A minibinder against ribosomal protein L29

The binder covered a mostly helical surface of 50S ribosomal protein L29 from the Parcubacteria group. One helix offered leucine and isoleucine side chains, a glycine-containing loop followed, and the next helix carried a row of arginines and lysines. All structures and outcomes described here were computed predictions, and none was measured in a laboratory.

Target sequence: MTSLFGKKPARPEWNTEKAERELERSPEALEAQRALTKTLRQELASLQAELGNILQNIEKGTAVEGTGKRIRELRKRIIEKKKELRVAQERLQRNETA

Starting minibinder, 84 residues: SAARLFVSLIHAANANDDPPAGPAEERAAGVLKAAKDLGDSFRKELSGDRLKESLDKLDEIEDLVSKGQSLADVDFEIPVQGAQ

This is the structural model for those sequences.
Amino acid sequence: MTSLFGKKPARPEWNTEKAERELERSPEALEAQRALTKTLRQELASLQAELGNILQNIEKGTAVEGTGKRIRELRKRIIEKKKELRVAQERLQRNETA
Amino acid sequence: SAARLFVSLIHAANANDDPPAGPAEERAAGVLKAAKDLGDSFRKELSGDRLKESLDKLDEIEDLVSKGQSLADVDFEIPVQGAQ
Repeated sequence: MTSLFGKKPARPEWNTEKAERELERSPEALEAQRALTKTLRQELASLQAELGNILQNIEKGTAVEGTGKRIRELRKRIIEKKKELRVAQERLQRNETA
Repeated sequence: SAARLFVSLIHAANANDDPPAGPAEERAAGVLKAAKDLGDSFRKELSGDRLKESLDKLDEIEDLVSKGQSLADVDFEIPVQGAQ
């Protein structure tokens, strides 16, 4: 049963958007946001290290077949992970400083 | 060498797709410079079909960047492993 749509608010304190923002700033939520940000940094660093190793092999003349496809795959994953990290960092900064 | 210049192009492409790395125009210029330098190396070291294929790939990259488009889907299989 969902009573949400069948009843007009009798009490204006039902601001779910404000309540959600306050929950996002709880100590537990901030720690989860910090943990996510740390995990994303670690995953990004791992992807960047793999790409760096491939690029070193290219400079040394020891690159293997399929190197170009692997570069494309890693670059796509790195781009996506950087976007995820920026979103996580912005969320954490907003919630820590407000 | 062509191998080092190829690596430089990859770094420039990474920066192009990373907005915090700088203004879009400067990131695009970095790719164009790296592509030009690599192309100059290809013209000295390659010939025939291999040269044409390599320059065509660089033209694709330059075109995408000039249109402000991402390089994420570009296949960097330009055959630098076989170049001298």

In the starting model, A3, F6, V7 and I10 of the binder's first helix covered the patch around target L55 and I58. Binder N14, D17 and D18 met the basic stretch from target R75 to R86, and a later binder loop reached target R75 and K76. Each variant was compared with the parent, meaning the best design up to that point.

The I10→Q + D73→Y variant was one to drop, with far worse predicted binding. In the parent, helix residue I10 rested against target L55, and loop residue D73 formed a salt bridge with target K76. The variant could not be placed reliably on the target. Either the loss of a hydrophobic side chain or the loss of a charge could have been responsible.

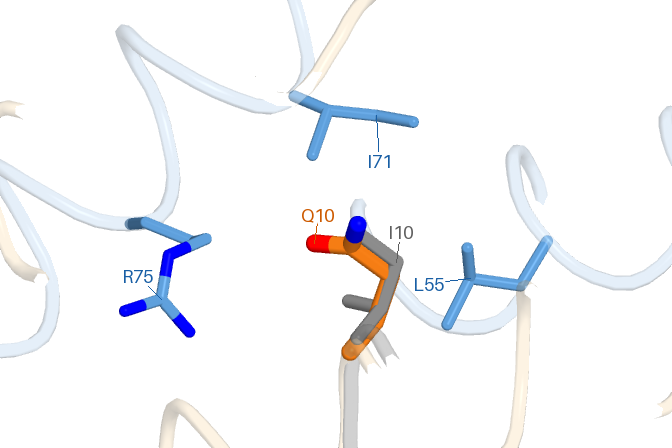
Binder substitution I10→Q, with the old side chain in gray, the new one in orange, and target L55, I71 and R75 in blue. Here and below, any dashes link polar atoms that lie close in one sampled model; some don't hold up in repeat predictions, and the text doesn't count them.

Engineered into the parent, V7→Y + L71→D greatly loosened predicted binding. V7 had nestled among target L55, I58 and E59, while loop residue L71 hydrogen-bonded to target R75 through its backbone. No dependable pose emerged. Tyrosine may have been too bulky for the valine's site, but its effect could not be separated from that of the aspartate.

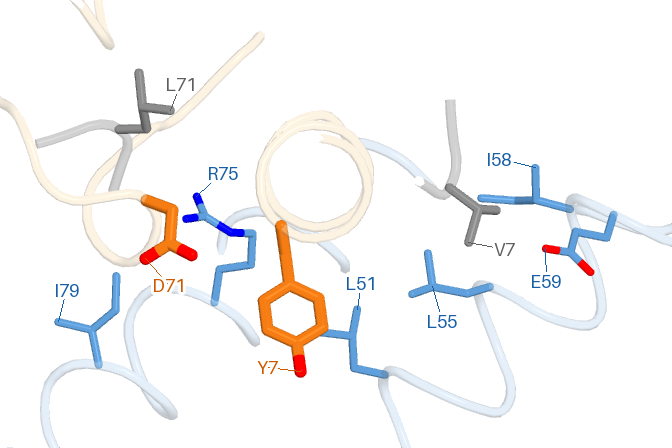
V7→Y + L71→D laid onto the parent's pose, with target L55, I58, E59 and R75.

The predicted affinity of D18→Y, set against the parent, came out behind. D18, just past the first helix, had formed salt bridges with target K82 and R86. Tyrosine instead lay against target K83 and R86 and hydrogen-bonded to the latter, while binder P19 gained contact with K82 and binder P20 lost R86. These neutral contacts apparently did not repay the lost charge pairing.

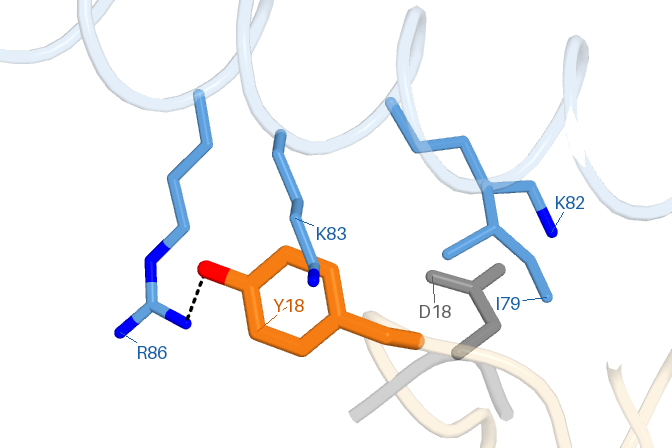
D18→Y with target I79, K82, K83 and R86.

I counted V7→N a heavy loser for predicted binding. Valine's contacts with target L55, I58 and E59 gave way to an uncertain pose. Asparagine is close to valine in size, so polarity was the likelier problem: an amide buried against leucine and isoleucine gives up water without gaining hydrogen-bond partners.

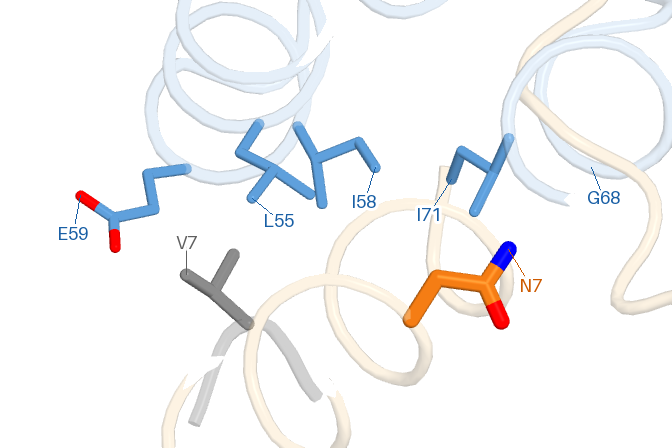
V7→N laid onto the parent's pose, with target L55, I58 and E59.

The D17→P variant was a discard, predicted to bind far worse. D17, at the end of the first helix, had paired with target R75 and leaned on target I79. Proline removed both the charge and the backbone NH that a helix normally uses. Either loss might explain why no convincing complex was modelled.

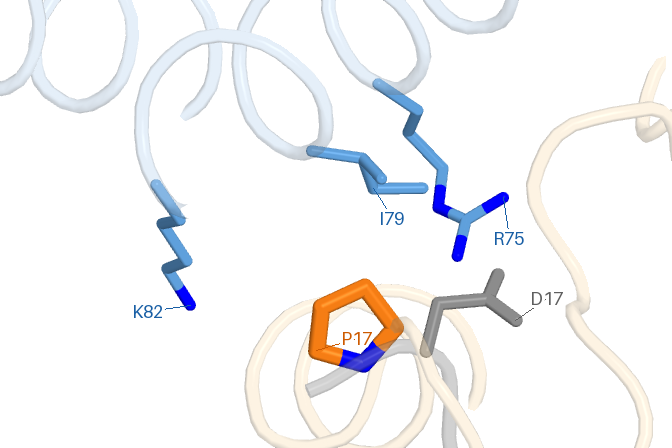
D17→P with target R75, I79 and K82.

Built into the parent, D75→L + F76→H sharply weakened computed binding. In the binder's later loop, D75 had only grazed target G68, K69 and R72, whereas F76 lay against target R75. The variant's placement was unreliable. Removing an acid near basic residues and making the ring more polar were both plausible costs.

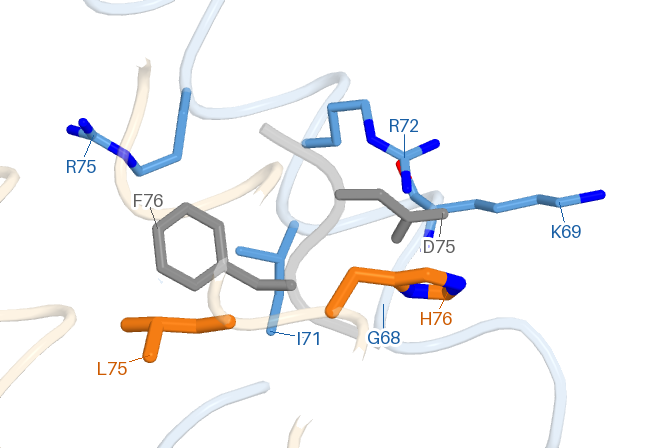
D75→L + F76→H with target G68, K69, R72 and R75.

The expected affinity of R4→M + D75→E fell far behind the parent's. R4, on the first helix, had merely brushed target E59, and D75 was equally marginal beside target G68, K69 and R72. Although glutamate kept the negative charge, no trustworthy pose remained. Such faint contacts did not explain so large a loss.

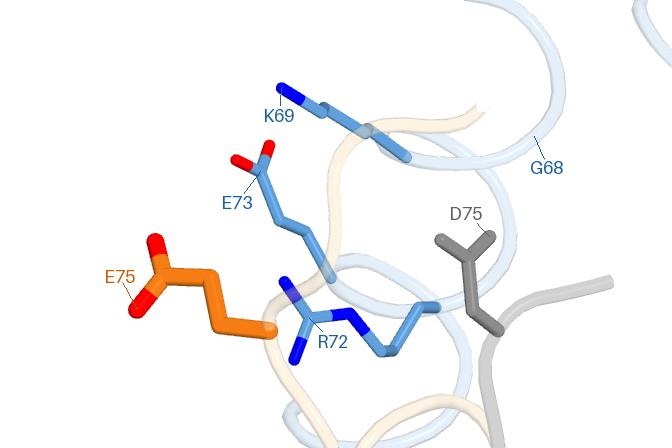
D75→E laid onto the parent's pose, with target G68, K69, R72 and E73.

I called P20→F + G30→K a loser for predicted binding. Phenylalanine touched target R86 from the loop, as proline had, and position 30 in the second helix had no lasting target contact in either design. The contacts left this decline unexplained.

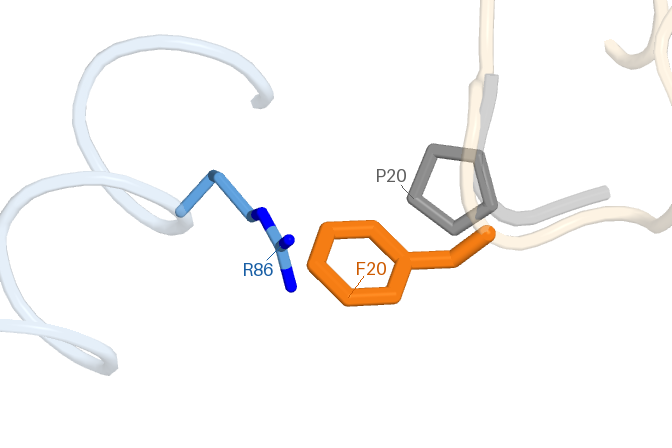
P20→F with target R86.

The D18→E variant was one to drop, with much worse modelled binding. Glutamate kept the salt bridge to target K82 but lost the one to R86. Binder P19 replaced P20 against that arginine, and binder A3 lost contact with target I58. Since the charge was unchanged, the shorter reach of aspartate probably mattered for engaging both basic residues.

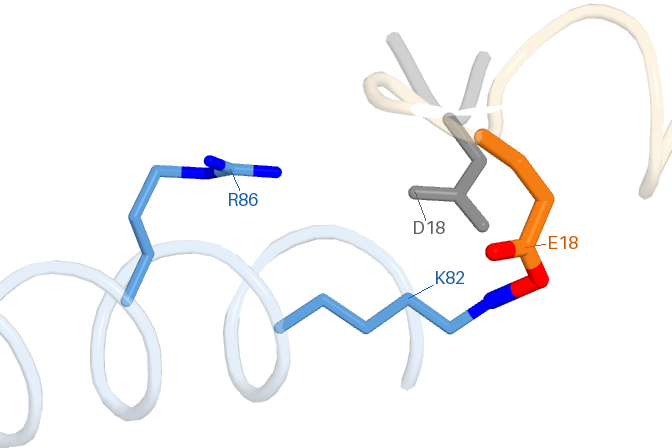
D18→E with target K82 and R86.

Engineered into the parent, A3→P + P20→Q tightened predicted binding, and this variant replaced the starting design as parent. P3 met target I58 as alanine had, and Q20 took over the contact with target R86. Proline is often comfortable near the start of a helix, and glutamine could have relaxed the loop, but the unchanged partners did not reveal which substitution helped.

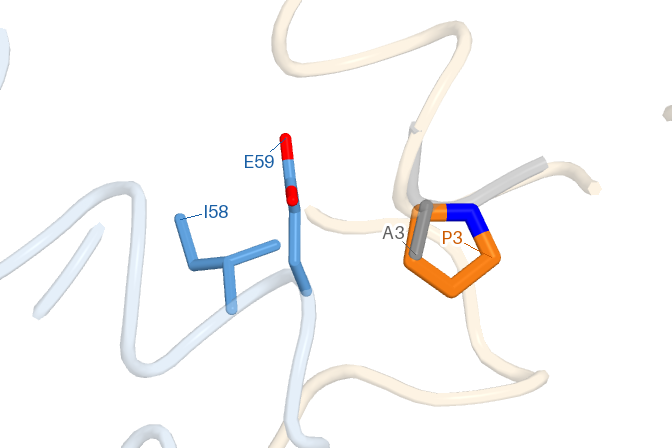
A3→P with target I58 and E59.

The predicted affinity of D17→P, set against this new parent, came out far behind. Aspartate had still been paired with target R75 and touching I79, and its replacement again left the pose uncertain. The substitutions at binder positions 3 and 20 did not make proline tolerable here.

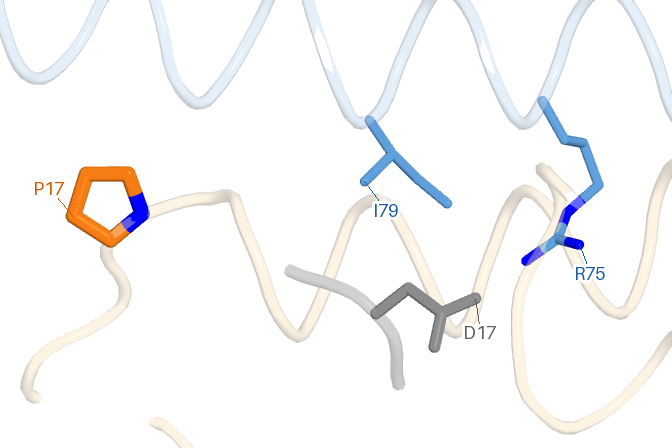
D17→P laid onto the parent's pose, with target R75 and I79.

I judged L32→K + E60→S neutral for predicted binding, and the parent stayed. These positions, in the second and third helices, had no steady hold on the target before or after. A contact between binder I78 and target G68 disappeared at no evident cost.

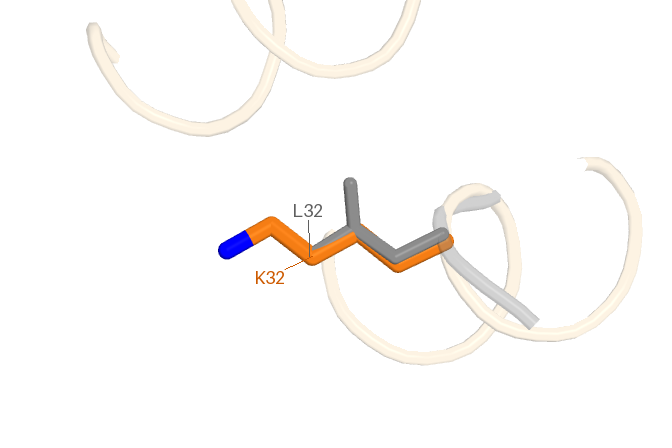
L32→K, with no target residue close enough to be drawn.

The D17→N variant was a discard, expected to bind worse. Asparagine still touched target I79 and hydrogen-bonded to target R75, but the salt bridge was gone. Because the two side chains have nearly the same shape, this suggested that the charge itself contributed. The retained contacts may explain why asparagine cost less than proline.

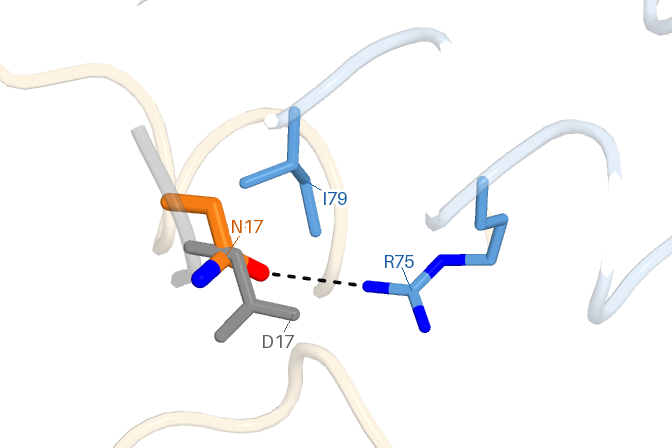
D17→N with target R75 and I79.

Introduced into the parent, P79→L strengthened computed binding and was carried forward. Neither residue made steady target contact from this site in the fourth helix, but the surrounding interface changed. Binder E77 gained contact with target G66, including a hydrogen bond to its backbone, and binder D73 settled against target K76. Meanwhile, binder V7 lost target I58, binder F76 lost target R75, and binder D75 lost a salt bridge to target R72. The benefit was presumably indirect, perhaps because removing proline let the helix reseat.

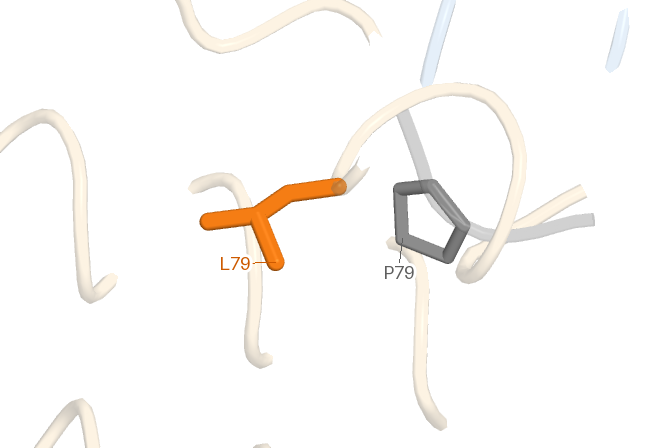
P79→L with the old binder laid onto the new pose and no target residue close enough to be drawn.

The modelled affinity of L71→I came out even with the parent's, so leucine stayed. Both residues hydrogen-bonded to target R75 through the backbone, an interaction that a similar side chain could reasonably preserve. Binder F76 regained contact with that arginine without a clear benefit.

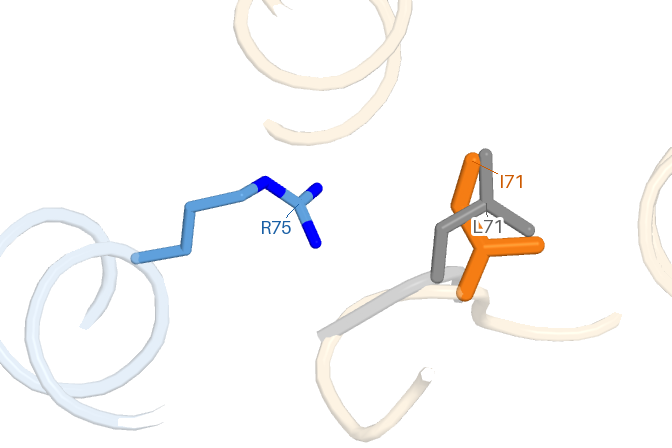
L71→I with target R75.

I called A72→R neutral for predicted binding, and it was not kept. The loop alanine had only skimmed target R72, R75, K76 and I79. Arginine lay against target K76 and I79 but brought its positive charge close to the lysine, so added contact and repulsion may have cancelled.

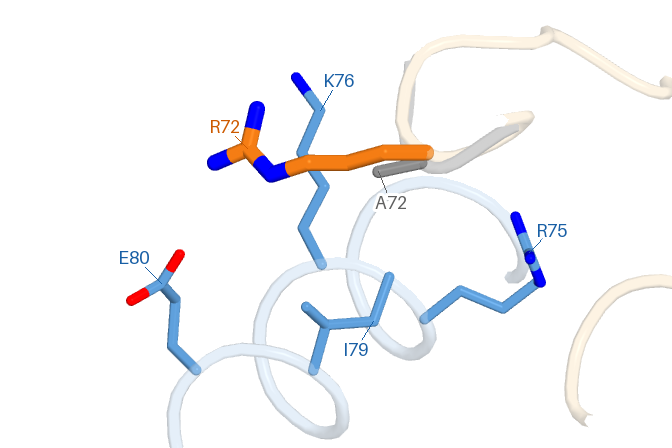
A72→R with target R75, K76, I79 and E80.

The P3→K variant brought no gain and no loss in predicted binding, and proline stayed. Lysine kept the contact with target I58 and also reached target E59 and G61. Proline was therefore not uniquely suited to this position, and the extra contacts apparently added little.

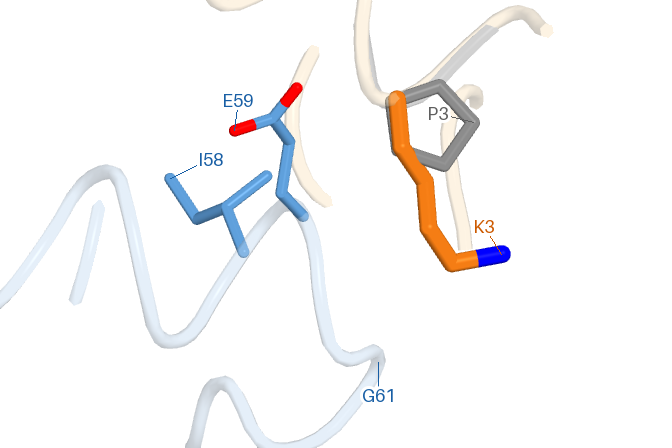
P3→K with target I58, E59 and G61.

The best design overall carried A3→P + P20→Q + P79→L. Its predicted binding was far better than that of the starting design, and its interface was modelled with confidence.

Final sequence: SAPRLFVSLIHAANANDDPQAGPAEERAAGVLKAAKDLGDSFRKELSGDRLKESLDKLDEIEDLVSKGQSLADVDFEILVQGAQ

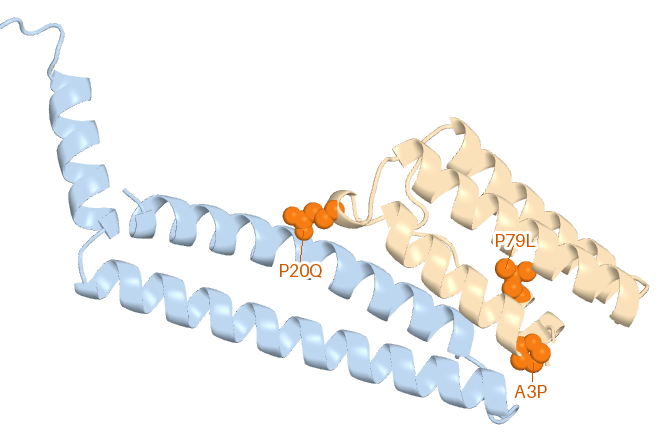
The final complex, with the target in pale blue, the binder in pale orange, and binder side chains P3, Q20 and L79 as orange spheres.

Taken together, the predictions favored a hydrophobic helix face against target L55, I58 and I71, supplied by binder F6, V7 and I10. The evidence was clearest for a small nonpolar residue at position 7, since I10 changed only alongside another residue and F6 never changed. Against the basic helix they favored aspartate at binder position 17, paired with target R75, and at position 18, paired with target K82 and R86. Binder N14 and the backbones of A13 and L71 also held target R75. In the final model, binder D73 paired with target R72 and K76, and binder E77 hydrogen-bonded to the target backbone from G66 to G68.

The predictions also favored leucine over proline at binder position 79, and accepted proline or lysine at position 3 alongside Q20. They argued against a polar amide at position 7, proline or a neutral amide at position 17, and a longer acid or an aromatic ring at position 18.